# Substitutions in a nanobody against an HTH MarR-type protein

The target is an HTH MarR-type domain-containing protein from Actinomycetes.

Target sequence: MTNTPADEAPRWLDEEERRAWLGLVGIMRRLEQALDTQLRGEGLTHFEYGVMAALSESPQRELRMSALAAYAEGSLSRLSQVVARLERKGYVHRRPDPADGRYTLATLTDEGYAKIVSAAPGHVAEVRRLVFDPLTKAQVRQLGHIGQRILHTIAPDHGDGVHRTDPSR

Starting nanobody, numbered sequentially along the chain: QVQLQESGGGLVQAGGSLRLSCAASGSISSNSTMGWYRQAPGKQRELVAVILVTFTSYADSVKGRFTISRDNAKNTVYLQMDSLRPEDTAVYYCNARGFFRLGPPYWGQGTQVTVSS

Here is the predicted structure of the unmutated complex.
């Protein structure tokens, strides 16, 4: 032990923490790709699915592009490229916002709405297969709590405003 | 299972305000999509306001007058309704759905809002 032990003795992860970290990294590396693979059978990527899902849940099935980017947690540039692909597929239209032409609206078409409705059951089934079927009810509950706690550390200002942080344990 | 209970409806004069509450039982997180719908007699149910994670969106007919908010600690979603008009008269329903349409919609029983001229 040296004269400045805090600078020379980092708080290494213990064996249990390292095992948990390996599991988390393994999921991070593989889950998005697995979801993309399942959705490719629907002609969509996971990001495209999320964009269509957000629009389908919004009034008039439309959102400003800036709001949609915030929901999808992506850059406006990435979102614009994705929406262009969805337009070519006939699932989304873009138009100037009639209330303020500086903004662009993205609207889900009737075909796009039918597509997201038809794709959702298969996607839910895959999420269950990959993530929730291997878990007990207690593990699912704890996973929800773990996710909320870690996300609060990573993104403390995400959607909190004046609200409490954690609704339960 | 998610159970939703709306409250705060009633009779109000045009120009007045009401605050609707939707208390949720069960596992509703800040990541859940929550919304308010309304249905006037003889009309189809329409989405009025939605809160998706951190983002809110409103139907054009209520923008600037209605505000949706969420208190995750109380597992409750609110709809503040200001500058009410007779055309806002409807049964208002709270709705909850999992993030990315991962589950079926859950509905409350509704609360009546009546705006007299």
């Amino acid at each position: 032990m040296t004269n400045t032990p805090a600078d020379e003795a980092p708080r290494w992860l213990d064996e249990e923490e390292r095992r948990a970290w390996l599991g988390l990294v393994g999921i991070m590396r593989r889950l998005e790709q697995a979801l993309d693979t399942q959705l490719r059978g629907e002609g969509l990527t996971h990001f495209e699915y999320g964009v269509m899902a957000a629009l389908s849940e919004s009034p008039q099935r439309e959102l400003r592009m800036s709001a949609l980017a915030a929901y999808a947690e992506g850059s406006l540039s990435r979102l614009s490229q994705v929406v262009a692909r969805l337009e070519r597929k006939g699932y989304v239209h873009r138009r100037p916002d009639p209330a303020d032409g500086r903004y662009t609206l993205a609207t889900l078409t009737d075909e796009g709405y039918a597509k997201i409705v038809s794709a959702a059951p298969g996607h839910v089934a895959e999420v269950r297969r990959l993530v929730f079927d291997p878990l007990t009810k207690a593990q699912v509950r704890q996973l929800g709590h773990i996710g909320q706690r870690i996300l609060h550390t990573i993104a403390p200002d995400h959607g909190d405003g004046v609200h409490r942080t954690d609704p339960s344990r | 299972q998610v159970q939703l209970q709306e409250s705060g409806g009633g009779l109000v004069q045009a120009g007045g305000s009401l605050r609707l509450s939707c208390a949720a039982s069960g596992s509703i997180s800040s990541n859940s999509t929550m919304g308010w719908y309304r249905q006037a007699p003889g009309k189809q149910r329409e989405l009025v306001a939605v809160i998706l994670v951190t983002f809110t969106s409103y139907a054009d007919s209520v923008k600037g007058r209605f505000t949706i908010s969420r208190d995750n600690a109380k597992n409750t979603v609110y709809l503040q309704m200001d500058s009410l008009r007779p055309e806002d008269t409807a049964v208002y329903y709270c709705n909850a759905r999992g993030f990315f349409r991962l589950g079926p919609p859950y509905w409350g029983q509704g609360t009546q809002v009546t705006v007299s001229s």

All structures and outcomes here are computed predictions, not measurements from an assay.

## Variant 1: positions 58 and 101

The binder takes phenylalanine in place of Tyr58 and tyrosine in place of Arg101. According to the prediction, it binds worse than the parent sequence, the best design so far.

In the parent, Arg101 of CDR3 lies against target Ala53, hydrogen-bonds to Ser56 and forms a salt bridge with Glu57. Binder Tyr58, in CDR2, only grazes the target. Losing arginine seems the likelier cause, but the variant cannot be placed reliably on the target.

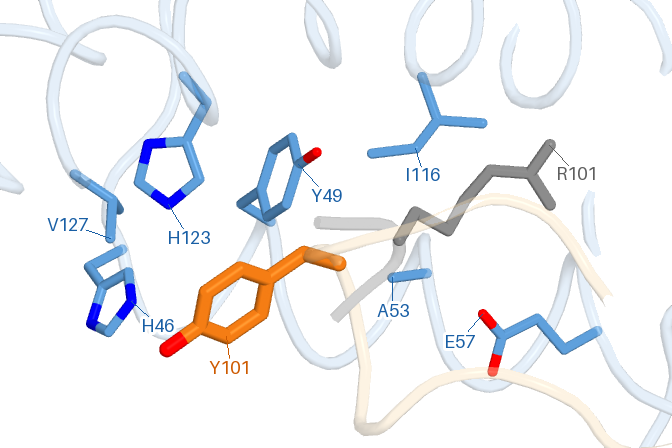
Tyrosine (orange) in place of Arg101 (gray), with target Tyr49, Ala53 and Glu57 (blue). In every panel, a dashed line is a polar contact in that particular model; the text counts only contacts that most of the models share.

## Variant 2: positions 50 and 52

Consider arginine in place of Val50 and threonine in place of Leu52, both in CDR2. Relative to the parent sequence, predicted affinity is lowered.

Val50 sits at the edge of target residues 57 to 59, and Leu52 rests on target Tyr71. Arginine may crowd the first site and threonine may cover the ring poorly, though no dependable complex emerges to confirm either.

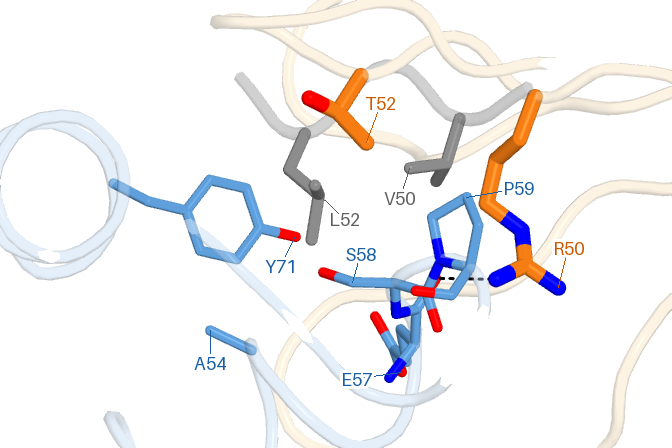
Arginine and threonine in place of Val50 and Leu52, with target Glu57, Pro59 and Tyr71.

## Variant 3: positions 97 and 101

Putting threonine in place of Arg97 and isoleucine in place of Arg101 is expected to lower the binder's affinity.

Both CDR3 arginines form salt bridges with target Glu57 in the parent. The variant's binding geometry is uncertain, but neither neutral replacement can balance that carboxylate's charge.

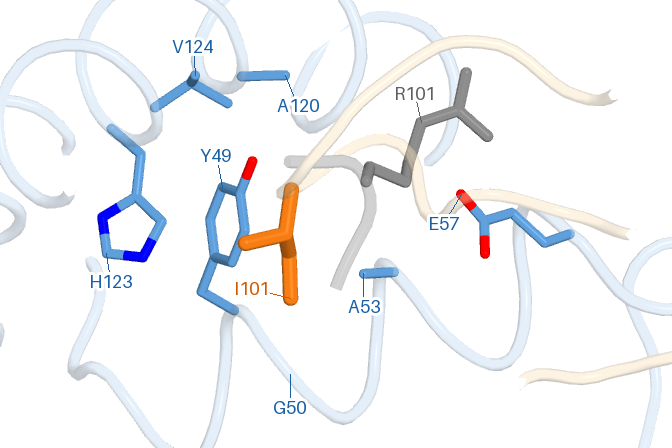
Isoleucine in place of Arg101, with target Tyr49, Ala53 and Glu57.

## Variant 4: positions 101 and 102

With leucine in place of Arg101 and tryptophan in place of Leu102, the binder's predicted affinity falls.

Leucine cannot reproduce arginine's polar bonds, and tryptophan may be too bulky where Leu102 meets target Val124. Without a trustworthy structure, both explanations are tentative. The starting design remains the parent sequence.

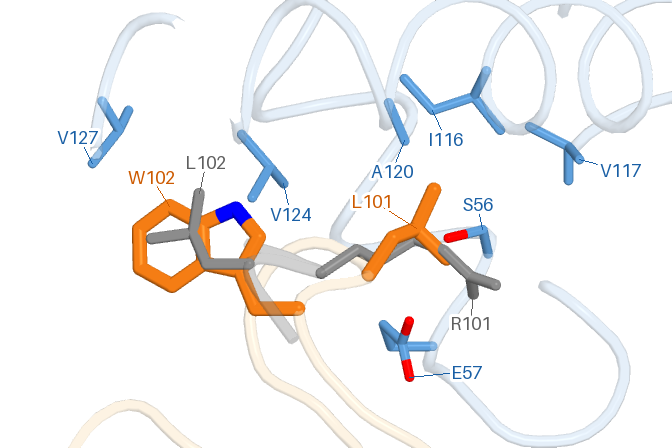
Leucine and tryptophan in place of Arg101 and Leu102, with target Ser56, Glu57 and Val124.

## Variant 5: positions 52 and 98

Compare tyrosine in place of both Leu52 and Gly98 with the parent sequence: the variant is predicted to bind far more tightly.

Tyr52 keeps leucine's contact with target Tyr71, and one aromatic ring may suit the other. Tyr98, in CDR3, only brushes target Glu57. The binder also shifts: its Thr33 gains a hydrogen bond to target Tyr71, and its Ser30 to the backbone of target Asp160 and Gly161. Binder Phe100 and Leu102 lose their packing against target Tyr71 and Val124, respectively. Neither substitution can be credited alone, and both enter the parent sequence.

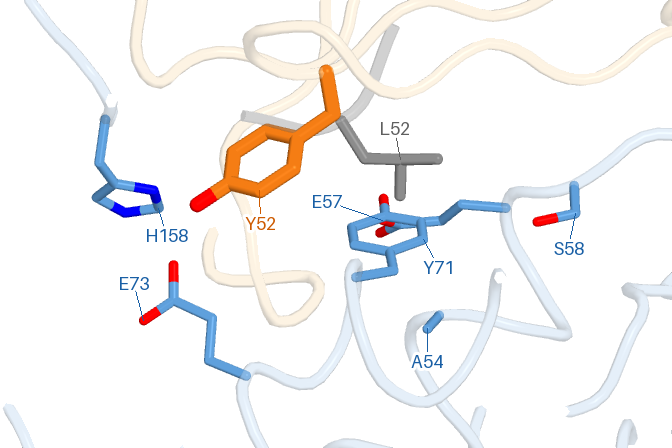
Tyrosine in place of Leu52, with target Glu57, Tyr71 and Glu73.

## Variant 6: positions 52 and 101

The binder takes leucine in place of Tyr52 and phenylalanine in place of Arg101. According to the prediction, it binds far worse than the parent sequence.

No reliable complex results. Leucine removes the ring beside target Tyr71, while phenylalanine cannot supply arginine's hydrogen bond to target Ser56. Either loss could contribute.

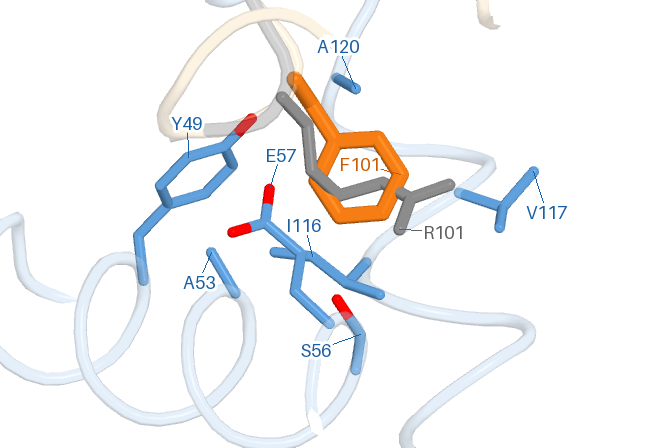
Phenylalanine in place of Arg101, with target Ala53, Ser56 and Glu57.

## Variant 7: positions 58 and 102

Consider phenylalanine in place of Tyr58 and arginine in place of Leu102. The binder's computed affinity is sharply lowered.

Both original residues make only glancing contact, Tyr58 with target Pro59 and Gln60, and Leu102 with target Val124 and Val127. A charge may be unwelcome beside those valines, but such light contacts do not explain so large a loss, and the variant's placement is unresolved.

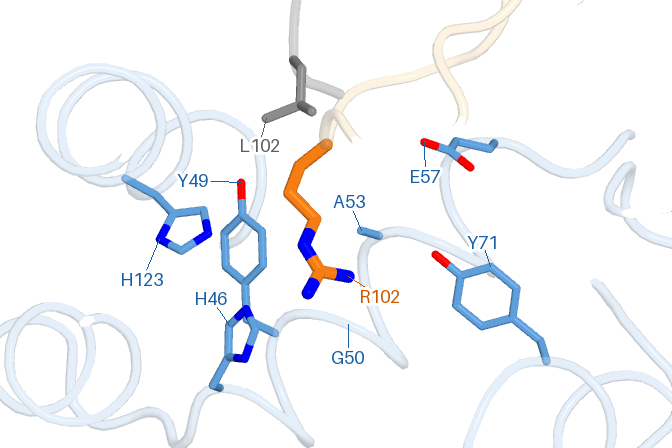
Arginine in place of Leu102, with target His46, Tyr49 and His123.

## Variant 8: positions 30 and 31

Putting tryptophan in place of Ser30 and glycine in place of Asn31, both in CDR1, is expected to raise affinity.

Ser30 hydrogen-bonds to the backbone of target residues 159 to 161. Trp30 instead lies against target Gln148, Leu151 and His158, perhaps burying enough surface to repay those bonds. Gly31 gives up a marginal contact and may let the loop adjust. The binder moves, and its Arg101 leaves target Ala53. Both substitutions are carried forward.

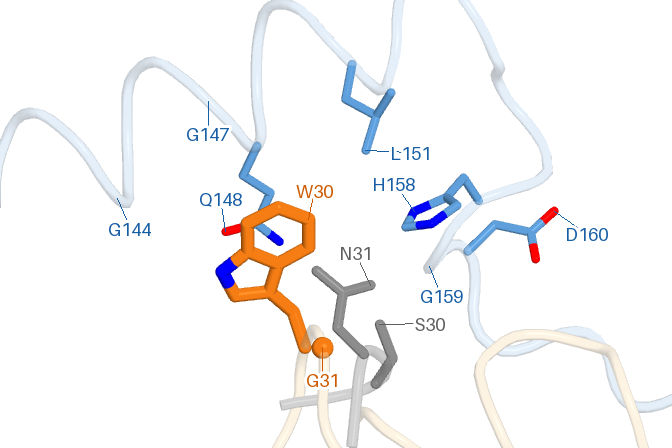
Tryptophan and glycine in place of Ser30 and Asn31, with target Gln148, Leu151 and His158.

## Variant 9: positions 51 and 57

With leucine in place of Ile51 and tyrosine in place of Ser57, both in CDR2, predicted affinity falls.

Leu51 loses isoleucine's contact with target His163. Tyr57 reaches target Ala67 and Ala70, whereas serine only skimmed the surface. The repositioned binder gains other contacts, but its framework Leu47 leaves target Ser58 and Pro59, and its Tyr52 leaves target Tyr71. The new packing apparently fails to compensate.

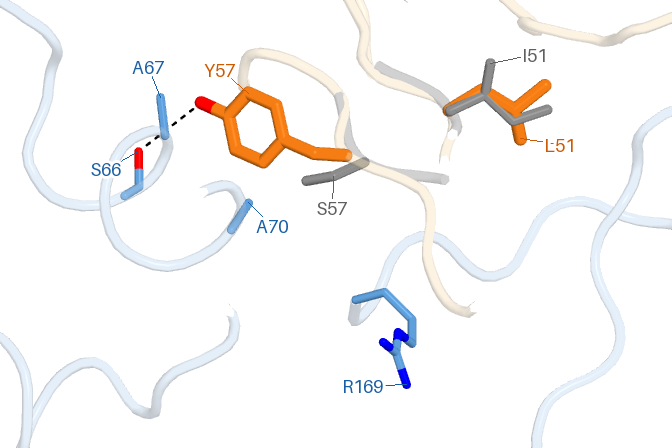
Leucine and tyrosine in place of Ile51 and Ser57, with the old binder overlaid on the new pose beside target Ala67 and Ala70.

## Variant 10: positions 52 and 101

Compare histidine in place of Tyr52 and glycine in place of Arg101 with the parent sequence: the variant is predicted to bind more weakly.

His52 still meets target Tyr71. Glycine, however, forfeits arginine's hydrogen bond to target Ser56 and its packing against Ile116. As the binder shifts, its Phe100 also loses a backbone hydrogen bond to target Tyr49. This suggests that Arg101 helps seat CDR3, although histidine may share responsibility.

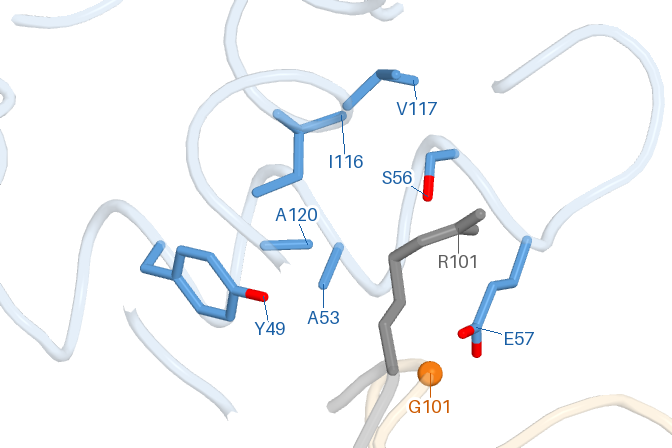
Glycine in place of Arg101, with target Tyr49, Ser56 and Ile116.

## Variant 11: positions 51 and 97

The binder takes leucine in place of Ile51 and phenylalanine in place of Arg97. According to the prediction, it binds far worse than the parent sequence.

Contact with target His163 is lost again, while Phe97 touches target Glu57 and Tyr71. The binder shifts, gaining packing through Trp30 and Leu102, but its Val53 leaves target His158 and its Phe55 leaves target Leu63 and Ala67. Disturbed CDR2 packing and the missing positive charge near target Glu57 are both plausible causes.

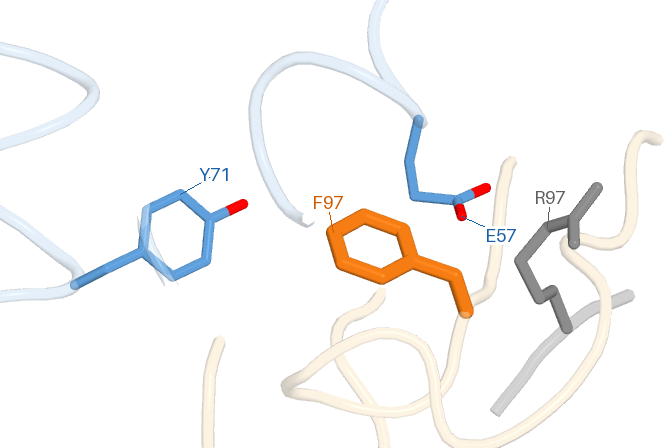
Phenylalanine in place of Arg97, with target Glu57 and Tyr71.

## Variant 12: positions 56 and 57

Consider serine in place of Thr56 and glutamate in place of Ser57, both in CDR2. Modelled affinity is greatly lowered.

Thr56 rests against target Thr165 and hydrogen-bonds to the backbone of Asp166. Serine keeps the hydroxyl but lacks the methyl group, and the new glutamate may be repelled by target Asp166. No dependable structure is available to check either idea.

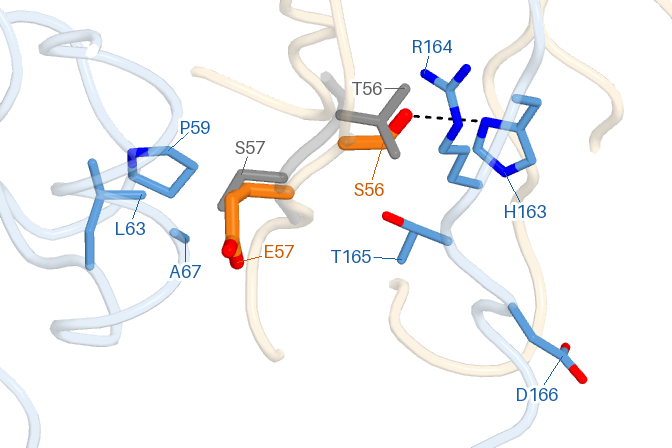
Serine and glutamate in place of Thr56 and Ser57, with target Pro59, Thr165 and Asp166.

## Variant 13: positions 33 and 99

Putting leucine in place of Thr33 in CDR1 and arginine in place of Phe99 in CDR3 is expected to raise affinity.

Arg99 preserves phenylalanine's packing against target Tyr71, adding a hydrogen bond to that residue's backbone and a salt bridge with target Glu73. Its long, charge-tipped chain seems suited to a ring with an acidic neighbour. Leu33 trades threonine's light touch on target Tyr71 for packing against Glu57. Binder Phe100 and Arg101 gain backbone hydrogen bonds to target Glu57, and Phe100 also meets target Ala53. Both substitutions join the parent sequence.

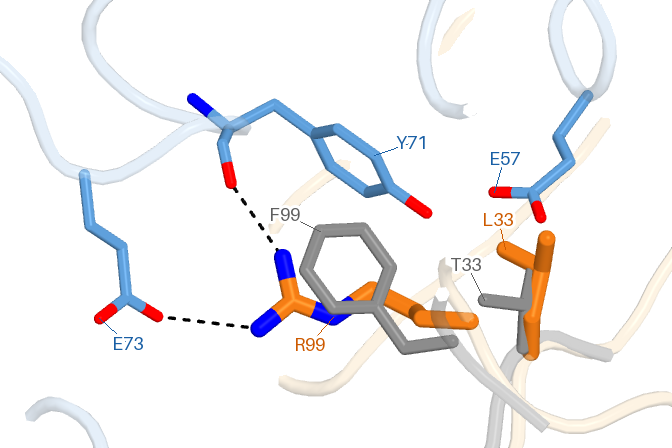
Leucine and arginine in place of Thr33 and Phe99, with target Glu57, Tyr71 and Glu73.

## Variant 14: positions 33 and 55

With threonine in place of Leu33 and tyrosine in place of Phe55, the binder's predicted affinity falls.

Thr33 gives up the packing against target Glu57. In CDR2, Tyr55 exchanges target Leu63 for Ala70 and adds a backbone hydrogen bond to Tyr71. The shifted binder gains other polar contacts, but its Arg99 no longer packs against target Tyr71, and its Phe100 loses target Ala53 and Glu57. Those losses seem to outweigh the gains.

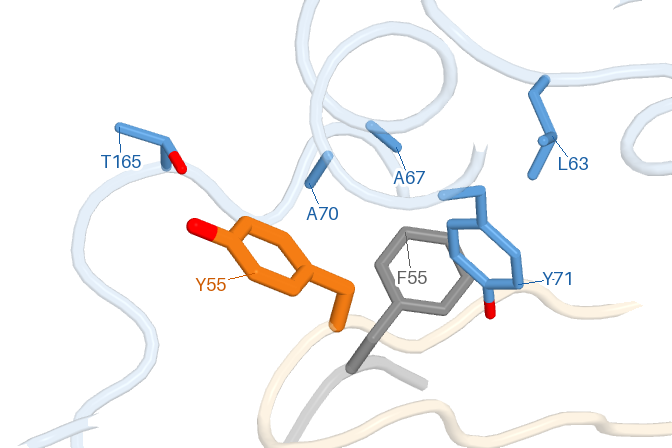
Tyrosine in place of Phe55, with target Leu63, Ala70 and Tyr71.

## Variant 15: positions 57 and 102

Compare asparagine in place of both Ser57 and Leu102 with the parent sequence: the variant is predicted to bind more weakly.

Asn57 keeps serine's contact with target Pro59, adding packing against Leu63 and a hydrogen bond to the Glu62 backbone. Asn102, like leucine, only grazes target Val124. The binder moves and its Phe55 leaves target Ala67, but the contacts do not clearly explain the decline.

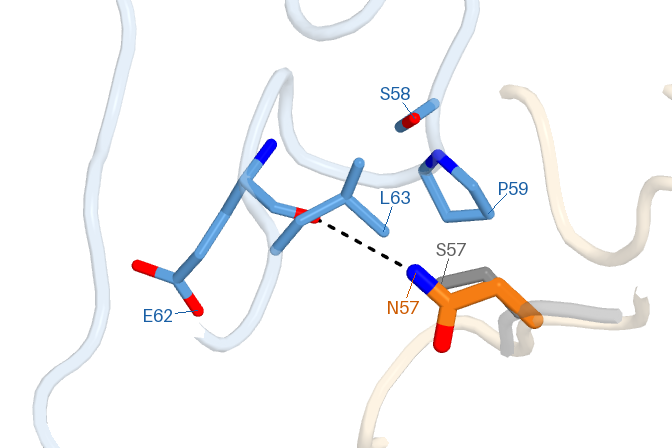
Asparagine in place of Ser57, with target Pro59, Glu62 and Leu63.

## What the target wants from a binder

Variant 13 is the best design overall, with a confidently modelled interface and far better predicted binding than the start. It carries Trp30, Gly31, Leu33, Tyr52, Tyr98 and Arg99.

Final sequence: QVQLQESGGGLVQAGGSLRLSCAASGSISWGSLMGWYRQAPGKQRELVAVIYVTFTSYADSVKGRFTISRDNAKNTVYLQMDSLRPEDTAVYYCNARYRFRLGPPYWGQGTQVTVSS

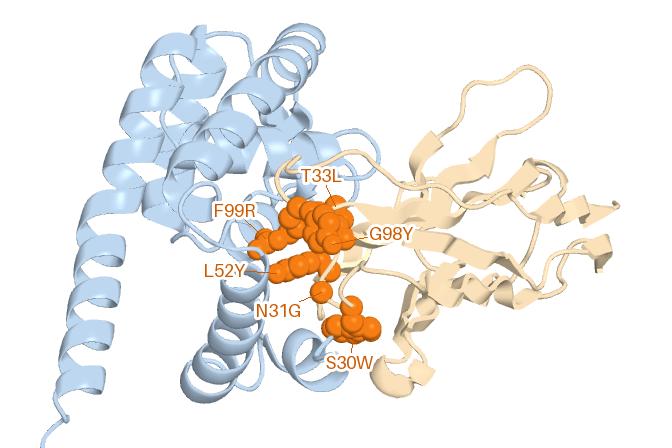
The final complex, with the target pale blue, the binder pale orange and the substituted side chains as orange spheres.

The predictions favor an arginine-rich CDR3: Arg97 against target Glu57, Arg99 spanning target Tyr71 and Glu73, and Arg101 reaching target Ser56 and Ile116. Binder Phe100 covers target Gly50 and Ala53 while making backbone hydrogen bonds.

They also favor aromatic residues at binder positions 52 and 55 around target Tyr71, with Phe55 extending to target Leu63 and Ala67. Aliphatic residues complete the packing: Leu33 on target Glu57, Leu47 and Val50 on target Pro59, and Val53 on target His158. The Trp30 and Gly31 pair is favored too, although tryptophan's contacts are not among those of the final interface.

The predictions discourage replacing binder Arg97 or Arg101, enlarging Ser57, or exchanging Ile51 or Leu102. Because every substitution is tested with a partner, these preferences are inferences. New contacts alone are a poor guide, since several variants gain them while displacing established packing and are predicted to bind worse.